The site on the Bacteroidota enamine deaminase RidA posed a mixed chemical problem. Its helices and loops presented nonpolar side chains among acidic groups and exposed backbone, so an antibody Fv had to cover greasy surface without stranding polar atoms away from water. Every structure and binding outcome described here came from computation rather than experiment.

Target sequence: MEKRVINPWQWQATSAYMQAVEVKQPTATLYCAGQAAIDANGVPSTGDMRAQLRQVLSNVEQVVMAAGYQCRDIVQLRLYTTDTAALFGPEGCFDVFTDWVAVHQIQAAATMVEINFLAYEGLQVEVDAVAVR

Starting Fv: VH: QVQLQQSGPRLVRPSQTLSLTCAISGDSISTSSKPWNWIRQSPSRGLEWLGYTAYFFKWNNDYAVSVKSRITVNPDTSRNQFTLQLNSVTPEDTALYYCARDKYFGALEYWGQGTLVTVSS VL: QSALTQPASVSGSPGQSITISCTGTSSVVVFLDFVSWYQQHPDKAPKVLLYYLNFRLSGVSSRFSGSKSGNTASLTISGLQAEDQADYHCSSIAIEEFLVFGGGTKLTVL

Predicted starting complex, target first:
Amino acid sequence: MEKRVINPWQWQATSAYMQAVEVKQPTATLYCAGQAAIDANGVPSTGDMRAQLRQVLSNVEQVVMAAGYQCRDIVQLRLYTTDTAALFGPEGCFDVFTDWVAVHQIQAAATMVEINFLAYEGLQVEVDAVAVR
Amino acid sequence: QVQLQQSGPRLVRPSQTLSLTCAISGDSISTSSKPWNWIRQSPSRGLEWLGYTAYFFKWNNDYAVSVKSRITVNPDTSRNQFTLQLNSVTPEDTALYYCARDKYFGALEYWGQGTLVTVSS
Amino acid sequence: QSALTQPASVSGSPGQSITISCTGTSSVVVFLDFVSWYQQHPDKAPKVLLYYLNFRLSGVSSRFSGSKSGNTASLTISGLQAEDQADYHCSSIAIEEFLVFGGGTKLTVL
Repeated sequence: MEKRVINPWQWQATSAYMQAVEVKQPTATLYCAGQAAIDANGVPSTGDMRAQLRQVLSNVEQVVMAAGYQCRDIVQLRLYTTDTAALFGPEGCFDVFTDWVAVHQIQAAATMVEINFLAYEGLQVEVDAVAVR
Repeated sequence: QVQLQQSGPRLVRPSQTLSLTCAISGDSISTSSKPWNWIRQSPSRGLEWLGYTAYFFKWNNDYAVSVKSRITVNPDTSRNQFTLQLNSVTPEDTALYYCARDKYFGALEYWGQGTLVTVSS
Repeated sequence: QSALTQPASVSGSPGQSITISCTGTSSVVVFLDFVSWYQQHPDKAPKVLLYYLNFRLSGVSSRFSGSKSGNTASLTISGLQAEDQADYHCSSIAIEEFLVFGGGTKLTVL
């Protein structure tokens, strides 16, 4: 398997994503469901955006590891939020995501969008992932 | 609370290397994904962003086009600091130099106290 | 050539609203959604007021607001006060280098 990062420019680097990741001849591909701030017992979080984002990223880790992958195998991330100000505002927590990407040495293409509603009342963030090996 | 403390010489002779250090407290350069920046300010050019070092998946640098051939910004994880080296200085490099840390999207939230560097013979 | 153009000076009277512009040029591609605004009093480091166009840092007065129209970002200061007299700088993310600043605007409160 060969993995190649493509960045025609560098302005996005501080947001912890790559413009493209090309994968040739992987042996396997893992498509993860979107992870919300829901614990192992199916209970939705009542915490703030920071707590929810930590739970979401922990859930992504658990799914990836349960499949026999490492988080550094992730090549695509999508982040869905109901509250952009809670991520990027003065009390924001986007550093939780960028620090997580750095710690796991993830080189991934990414999309973030703001949406009106997630599946459960009070949920503010969701992340899905694609990993390859 | 993040604080940035600068140190380094205030007088540098032309053709020599300007070296400045920015010490970090309240944050860790080795575990933070945020850019660690150098900026300078002069009456003729205003504020100029010079460059950063940042850890994403490895240590990365970006530098202003105007100084790219002469500048190096390096982390020092063991001392929790980062440095500026600007080679082959001329009197046009005389400026007030700042270090700063990004919050998000290039917003420089925390600034060092500034170091006025004079390049003169 | 500066990638961001600001007026050299702006003036206003206490209680008035003033606007400081920050305009992209054709010479360098900048991303005006990522504009930050800084206030700088004499002999002090710049202090970021707004970023991501209109996110206000904690402790910054709601009299400061940002907006964008076309290729111009604007800082508006309402209810002008004597302590607002300072230099104001804009910055933005650019395509060829991480960050570029405007030339700065001196605000005089009359």

Residues were numbered sequentially along each chain, not by an antibody scheme. The starting Fv served as the current lead.

The first trial combined heavy K103→A, light Y52→P and light F98→E, which likely disfavored complex formation by a wide margin. Heavy K103 had hydrogen-bonded to the backbone of target P90, while light Y52 and F98 had rested against target F88 and T14, respectively. The variant could not be placed reliably on the target. Removing so much contact surface was a plausible cause, and proline may also have distorted CDR-L2.

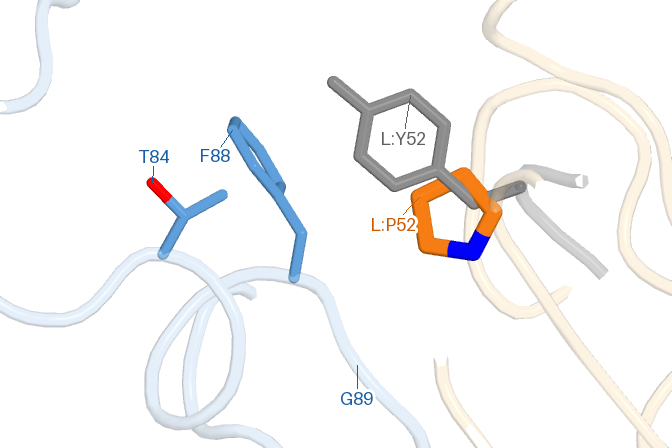
Light Y52→P near target T84, F88 and G89, with the old side chain gray, the new one orange and target residues blue. The close-ups each come from a single predicted structure, whose polar contacts are dashed; the description keeps to bonds found in a majority of the models.

The modeled complex suggested that heavy A54→L, K103→L and E109→K, versus the current lead, tightened binding. Heavy L54 reached target A13 and T14, where alanine had made no steady contact, perhaps by filling a gap beside their methyl groups. Heavy L103 only grazed target P90, heavy K109 found no steady partner, and heavy S33 traded hydrogen bonds with target T98 and D99 for bonding to the A13 backbone. All three substitutions were carried forward.

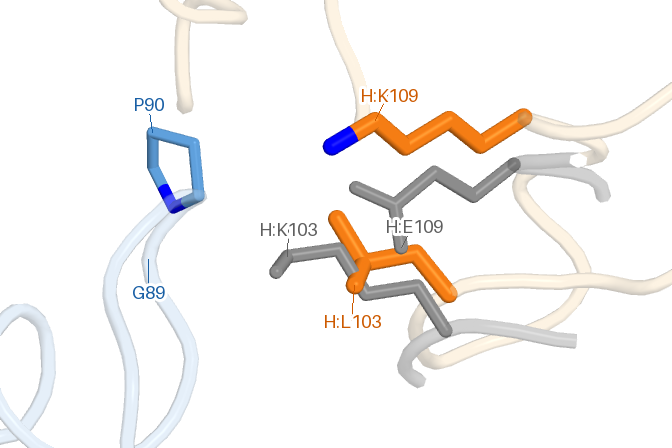
Heavy K103→L and E109→K with target G89 and P90.

What heavy P35→A, F57→L and N60→E did to predicted binding was improve it. Heavy L57 kept target Q105 and Q107 but released M18 and I106, while heavy A35 and E60 made only glancing contact. Elsewhere, heavy F56 gained target V101, and heavy N61 and D62 engaged target Q10. The smaller side chains may have let CDR-H2 settle differently. This set joined the current lead.

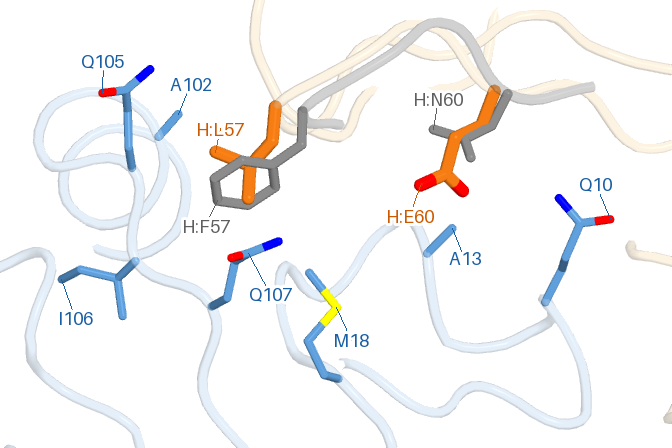
Heavy F57→L and N60→E with target Q10, A13, M18, Q105 and Q107.

With the current lead as the baseline, heavy L57→Y, light Y51→N and light A94→I sharply lowered computed affinity. Heavy Y57 held target Q107 but lost Q105. Light N51 still bonded to the target F88 backbone but gave up G89 for contact with P90, and light I94, like alanine, only brushed target W11. With other contacts gained, these changes did not readily explain so large a drop.

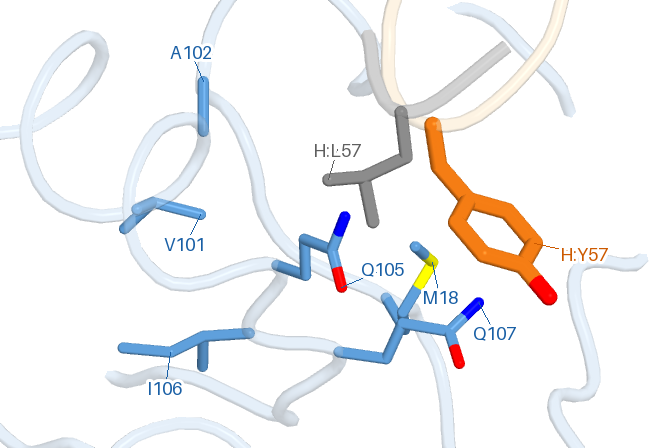
Heavy L57→Y with target M18, Q105, I106 and Q107.

Binding was next modeled for heavy K34→H, heavy Y104→W and light F98→T, which hurt it. Heavy Y104 had lain against target F88 and F94 while hydrogen-bonding to the backbone of G92 and F94. Tryptophan preserved the packing without those bonds. Light T98 lost its predecessor's contact with target T14, which heavy H34 scarcely reached, so either aromatic replacement could have contributed.

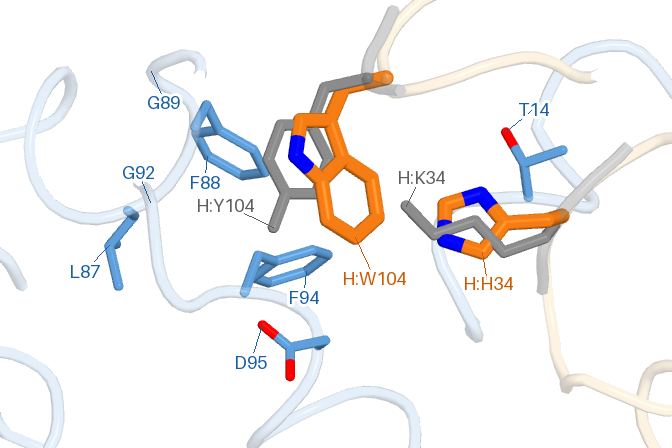
Heavy Y104→W and K34→H with target T14, F88, G92, F94 and D95.

For the variant with heavy L57→F, heavy Y104→F and light I95→T, the expected strength of binding shrank. Heavy F104 occupied the same patch as tyrosine but, lacking a hydroxyl, made no hydrogen bonds there. Heavy F57 recovered target M18 and I106, while heavy F56 lost target V101 and heavy D62 lost target Q10, partly undoing the earlier rearrangement. Light T95 made no steady contact.

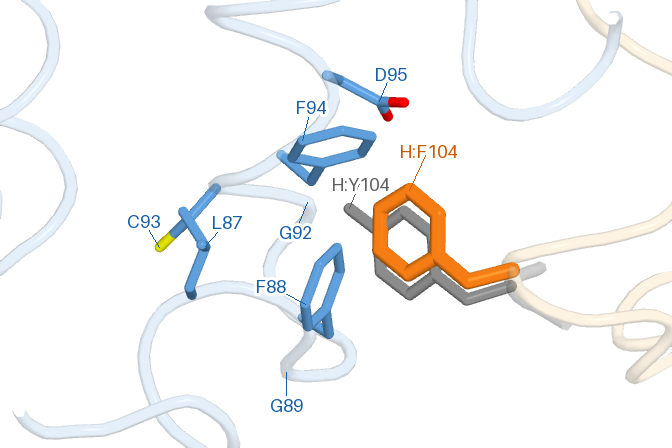
Heavy Y104→F with target F88, G92, F94 and D95.

Heavy D102→E, heavy Y104→K and light L57→M likely disfavored complex formation. Heavy K104 touched target F88 and bonded to the G89 backbone, but abandoned G92 and F94. The longer heavy E102 hydrogen-bonded to target T14, and light M57 met target P90. Those gains apparently did not make up for placing a flexible, charged side chain in an aromatic patch.

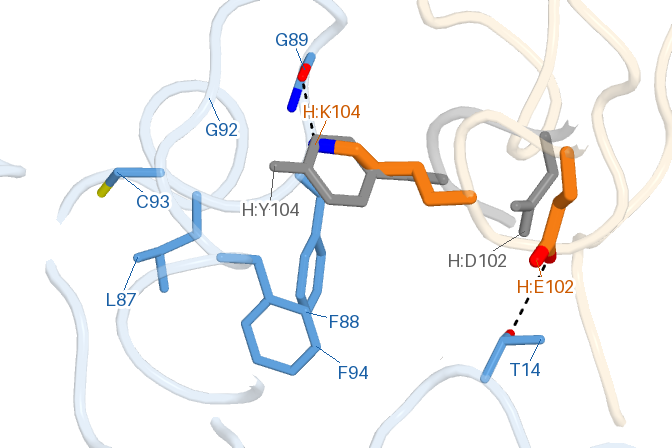
Heavy Y104→K and D102→E with target T14, F88, G89, G92 and F94.

The modeled complex suggested that heavy A35→P with heavy Y104→F loosened binding. Proline regained target T14, and phenylalanine covered target F88, G92 and F94 without bonding to their backbone. Heavy D62 again slipped off target Q10. The missing hydroxyl was one suspect, but this trial could not separate it from the restored proline.

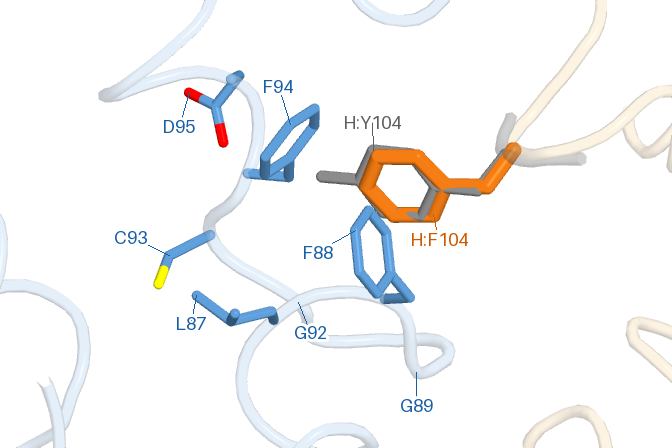
Heavy Y104→F beside target L87, F88, G92 and F94.

What heavy Y104→L with light F31→L did to predicted binding was essentially nothing, and the current lead stayed. Heavy L104 retained target F88 and F94, and light L31 retained target W11. Because leucine also lacked the backbone hydrogen bonds, those bonds appeared dispensable in this combination. Suitably shaped nonpolar packing may have sufficed, unless the light substitution masked a loss.

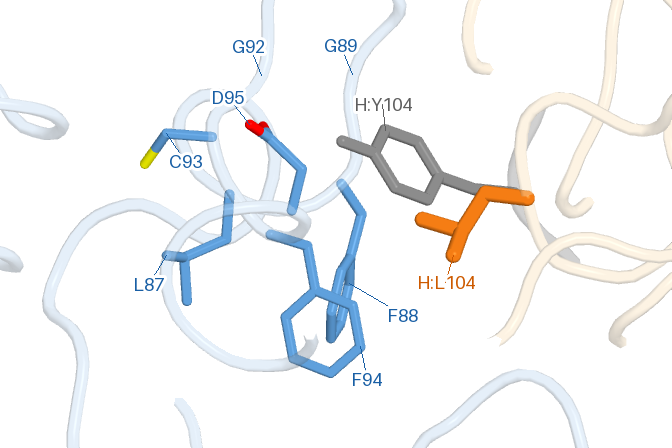
Heavy Y104→L with target F88, G92 and F94.

Against the current lead, heavy L54→Y, light A94→S and light F98→Y greatly lowered computed affinity. Heavy Y54 gained a hydrogen bond to the target A13 backbone but lost T14, which light Y98 now only skimmed. Light S94 remained marginal at target W11, and heavy N61 and D62 let go of target Q10. The bulkier heavy Y54 may have displaced CDR-H2 as the packing around target T14 opened up.

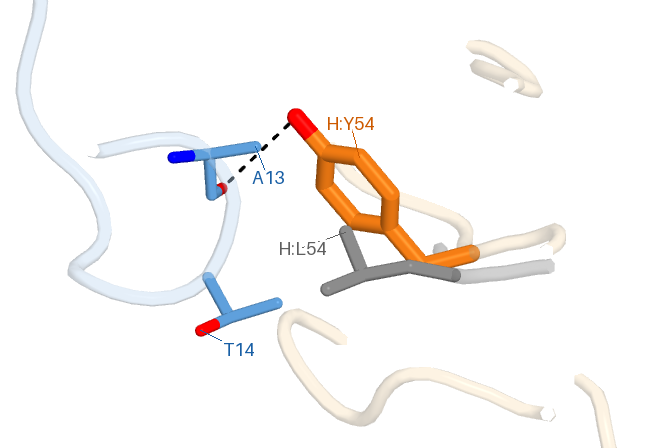
Heavy L54→Y with target A13 and T14.

Binding was modeled for heavy L54→S with heavy F105→G, which hurt it severely. Leucine had covered target A13 and T14, and phenylalanine had leaned on target F88. No dependable bound arrangement emerged. A small polar side chain and a glycine presumably left too little nonpolar surface at these two patches.

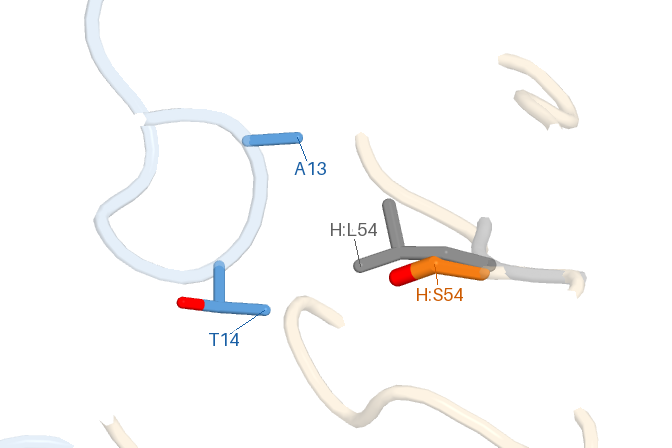
Heavy L54→S, laid onto the earlier design's pose, with target A13 and T14.

For the variant with heavy I29→V and light L53→A, the predicted strength of binding grew. Neither position contacted the target steadily, before or after, so the effect was probably indirect, through the seating of the loops. Heavy L103 settled against target P90, and heavy Y104 added hydrogen bonds to the backbone and side chain of target D95, although light Y51 lost target G89 and light F55 lost target F88. Both substitutions entered the current lead.

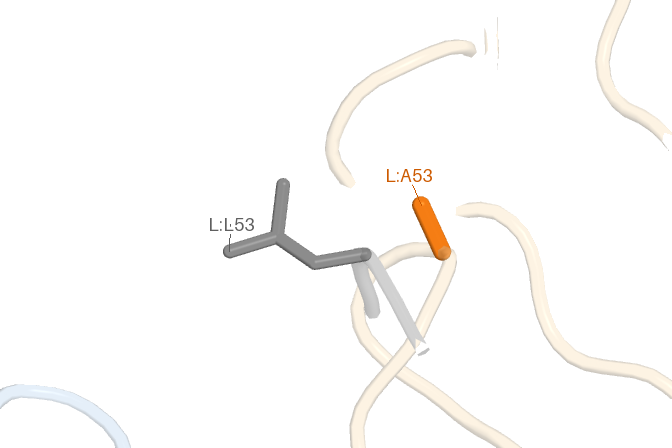
Light L53→A, with no target residue close enough to be drawn.

Heavy L54→E, light F55→R and light S58→K likely disfavored complex formation strongly. Heavy L54 had sat against target A13 and T14, light F55 had covered target T84 and A85, and light S58 had hydrogen-bonded to target E91. The variant gave no trustworthy complex to inspect. Burying charges against small, neutral side chains would be costly, perhaps outweighing any attraction between the lysine and target E91.

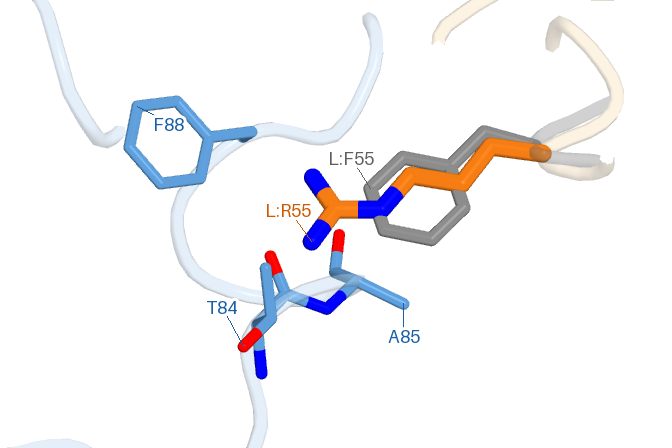
Light F55→R, laid onto the earlier design's pose, with target T84, A85 and F88.

The modeled complex suggested that heavy L103→H with light R56→W did not appreciably change binding. Histidine exchanged packing against target P90 for a hydrogen bond to the G89 backbone, while light W56 stayed as peripheral as arginine had been. Light Y51 and F55 regained contacts around target F88 and G89, but the exchange seemed even, and the current lead was retained.

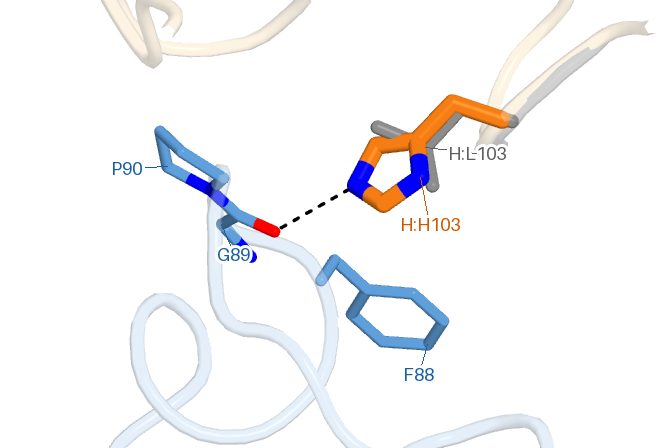
Heavy L103→H with target F88, G89 and P90.

With the current lead as the baseline, heavy F56→L, light Y51→S and light F55→W lowered predicted affinity steeply. Heavy L56 no longer reached target V101, and light S51 lost the bond to the target F88 backbone. Light W55 spread over more of the target, and new contacts formed at target E91, but the salt bridge from heavy K34 to target D95 and the hold on target Q10 disappeared. Broader contact in one area apparently could not repay losses across the interface.

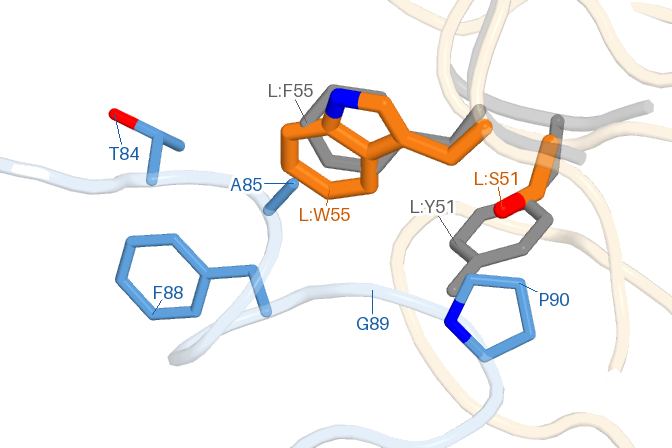
Light F55→W and Y51→S with target T84, A85, F88, G89 and P90.

The best design overall carried heavy I29→V, P35→A, A54→L, F57→L, N60→E, K103→L and E109→K, together with light L53→A. It was predicted to bind far better than the starting Fv, with a confidently modeled interface.

Final Fv: VH: QVQLQQSGPRLVRPSQTLSLTCAISGDSVSTSSKAWNWIRQSPSRGLEWLGYTLYFLKWENDYAVSVKSRITVNPDTSRNQFTLQLNSVTPEDTALYYCARDLYFGALKYWGQGTLVTVSS VL: QSALTQPASVSGSPGQSITISCTGTSSVVVFLDFVSWYQQHPDKAPKVLLYYANFRLSGVSSRFSGSKSGNTASLTISGLQAEDQADYHCSSIAIEEFLVFGGGTKLTVL

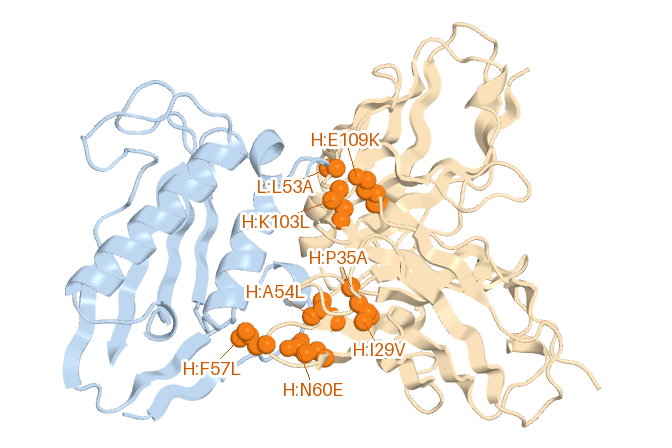
The whole final complex, with the target pale blue, the binder pale orange and side chains that differ from the start as orange spheres.

Taken together, the predictions favored well-fitted nonpolar side chains bordered by polar contacts, although substitutions always came in groups and each positional preference remained an inference. Target A13 and T14 were best served by leucine at heavy 54, with light F98 also covering T14. Heavy F56 suited target A16, M18 and V101, and leucine at heavy 57 suited target Q105 and Q107. Target F88 and F94 called for a hydrophobic partner at heavy 104, where tyrosine also supplied hydrogen bonds and leucine appeared tolerable. Aromatic heavy F105 and light Y51 flanked target F88, and light F55 covered target T84 and A85. Polar support ran from heavy K34 to target D95, heavy N61 to target Q10 and light S58 to target E91. The predictions disfavored sets that put charge on the nonpolar patches, made heavy 54 polar or bulkier, or cut heavy F105, light Y51 or light F98 down to small residues.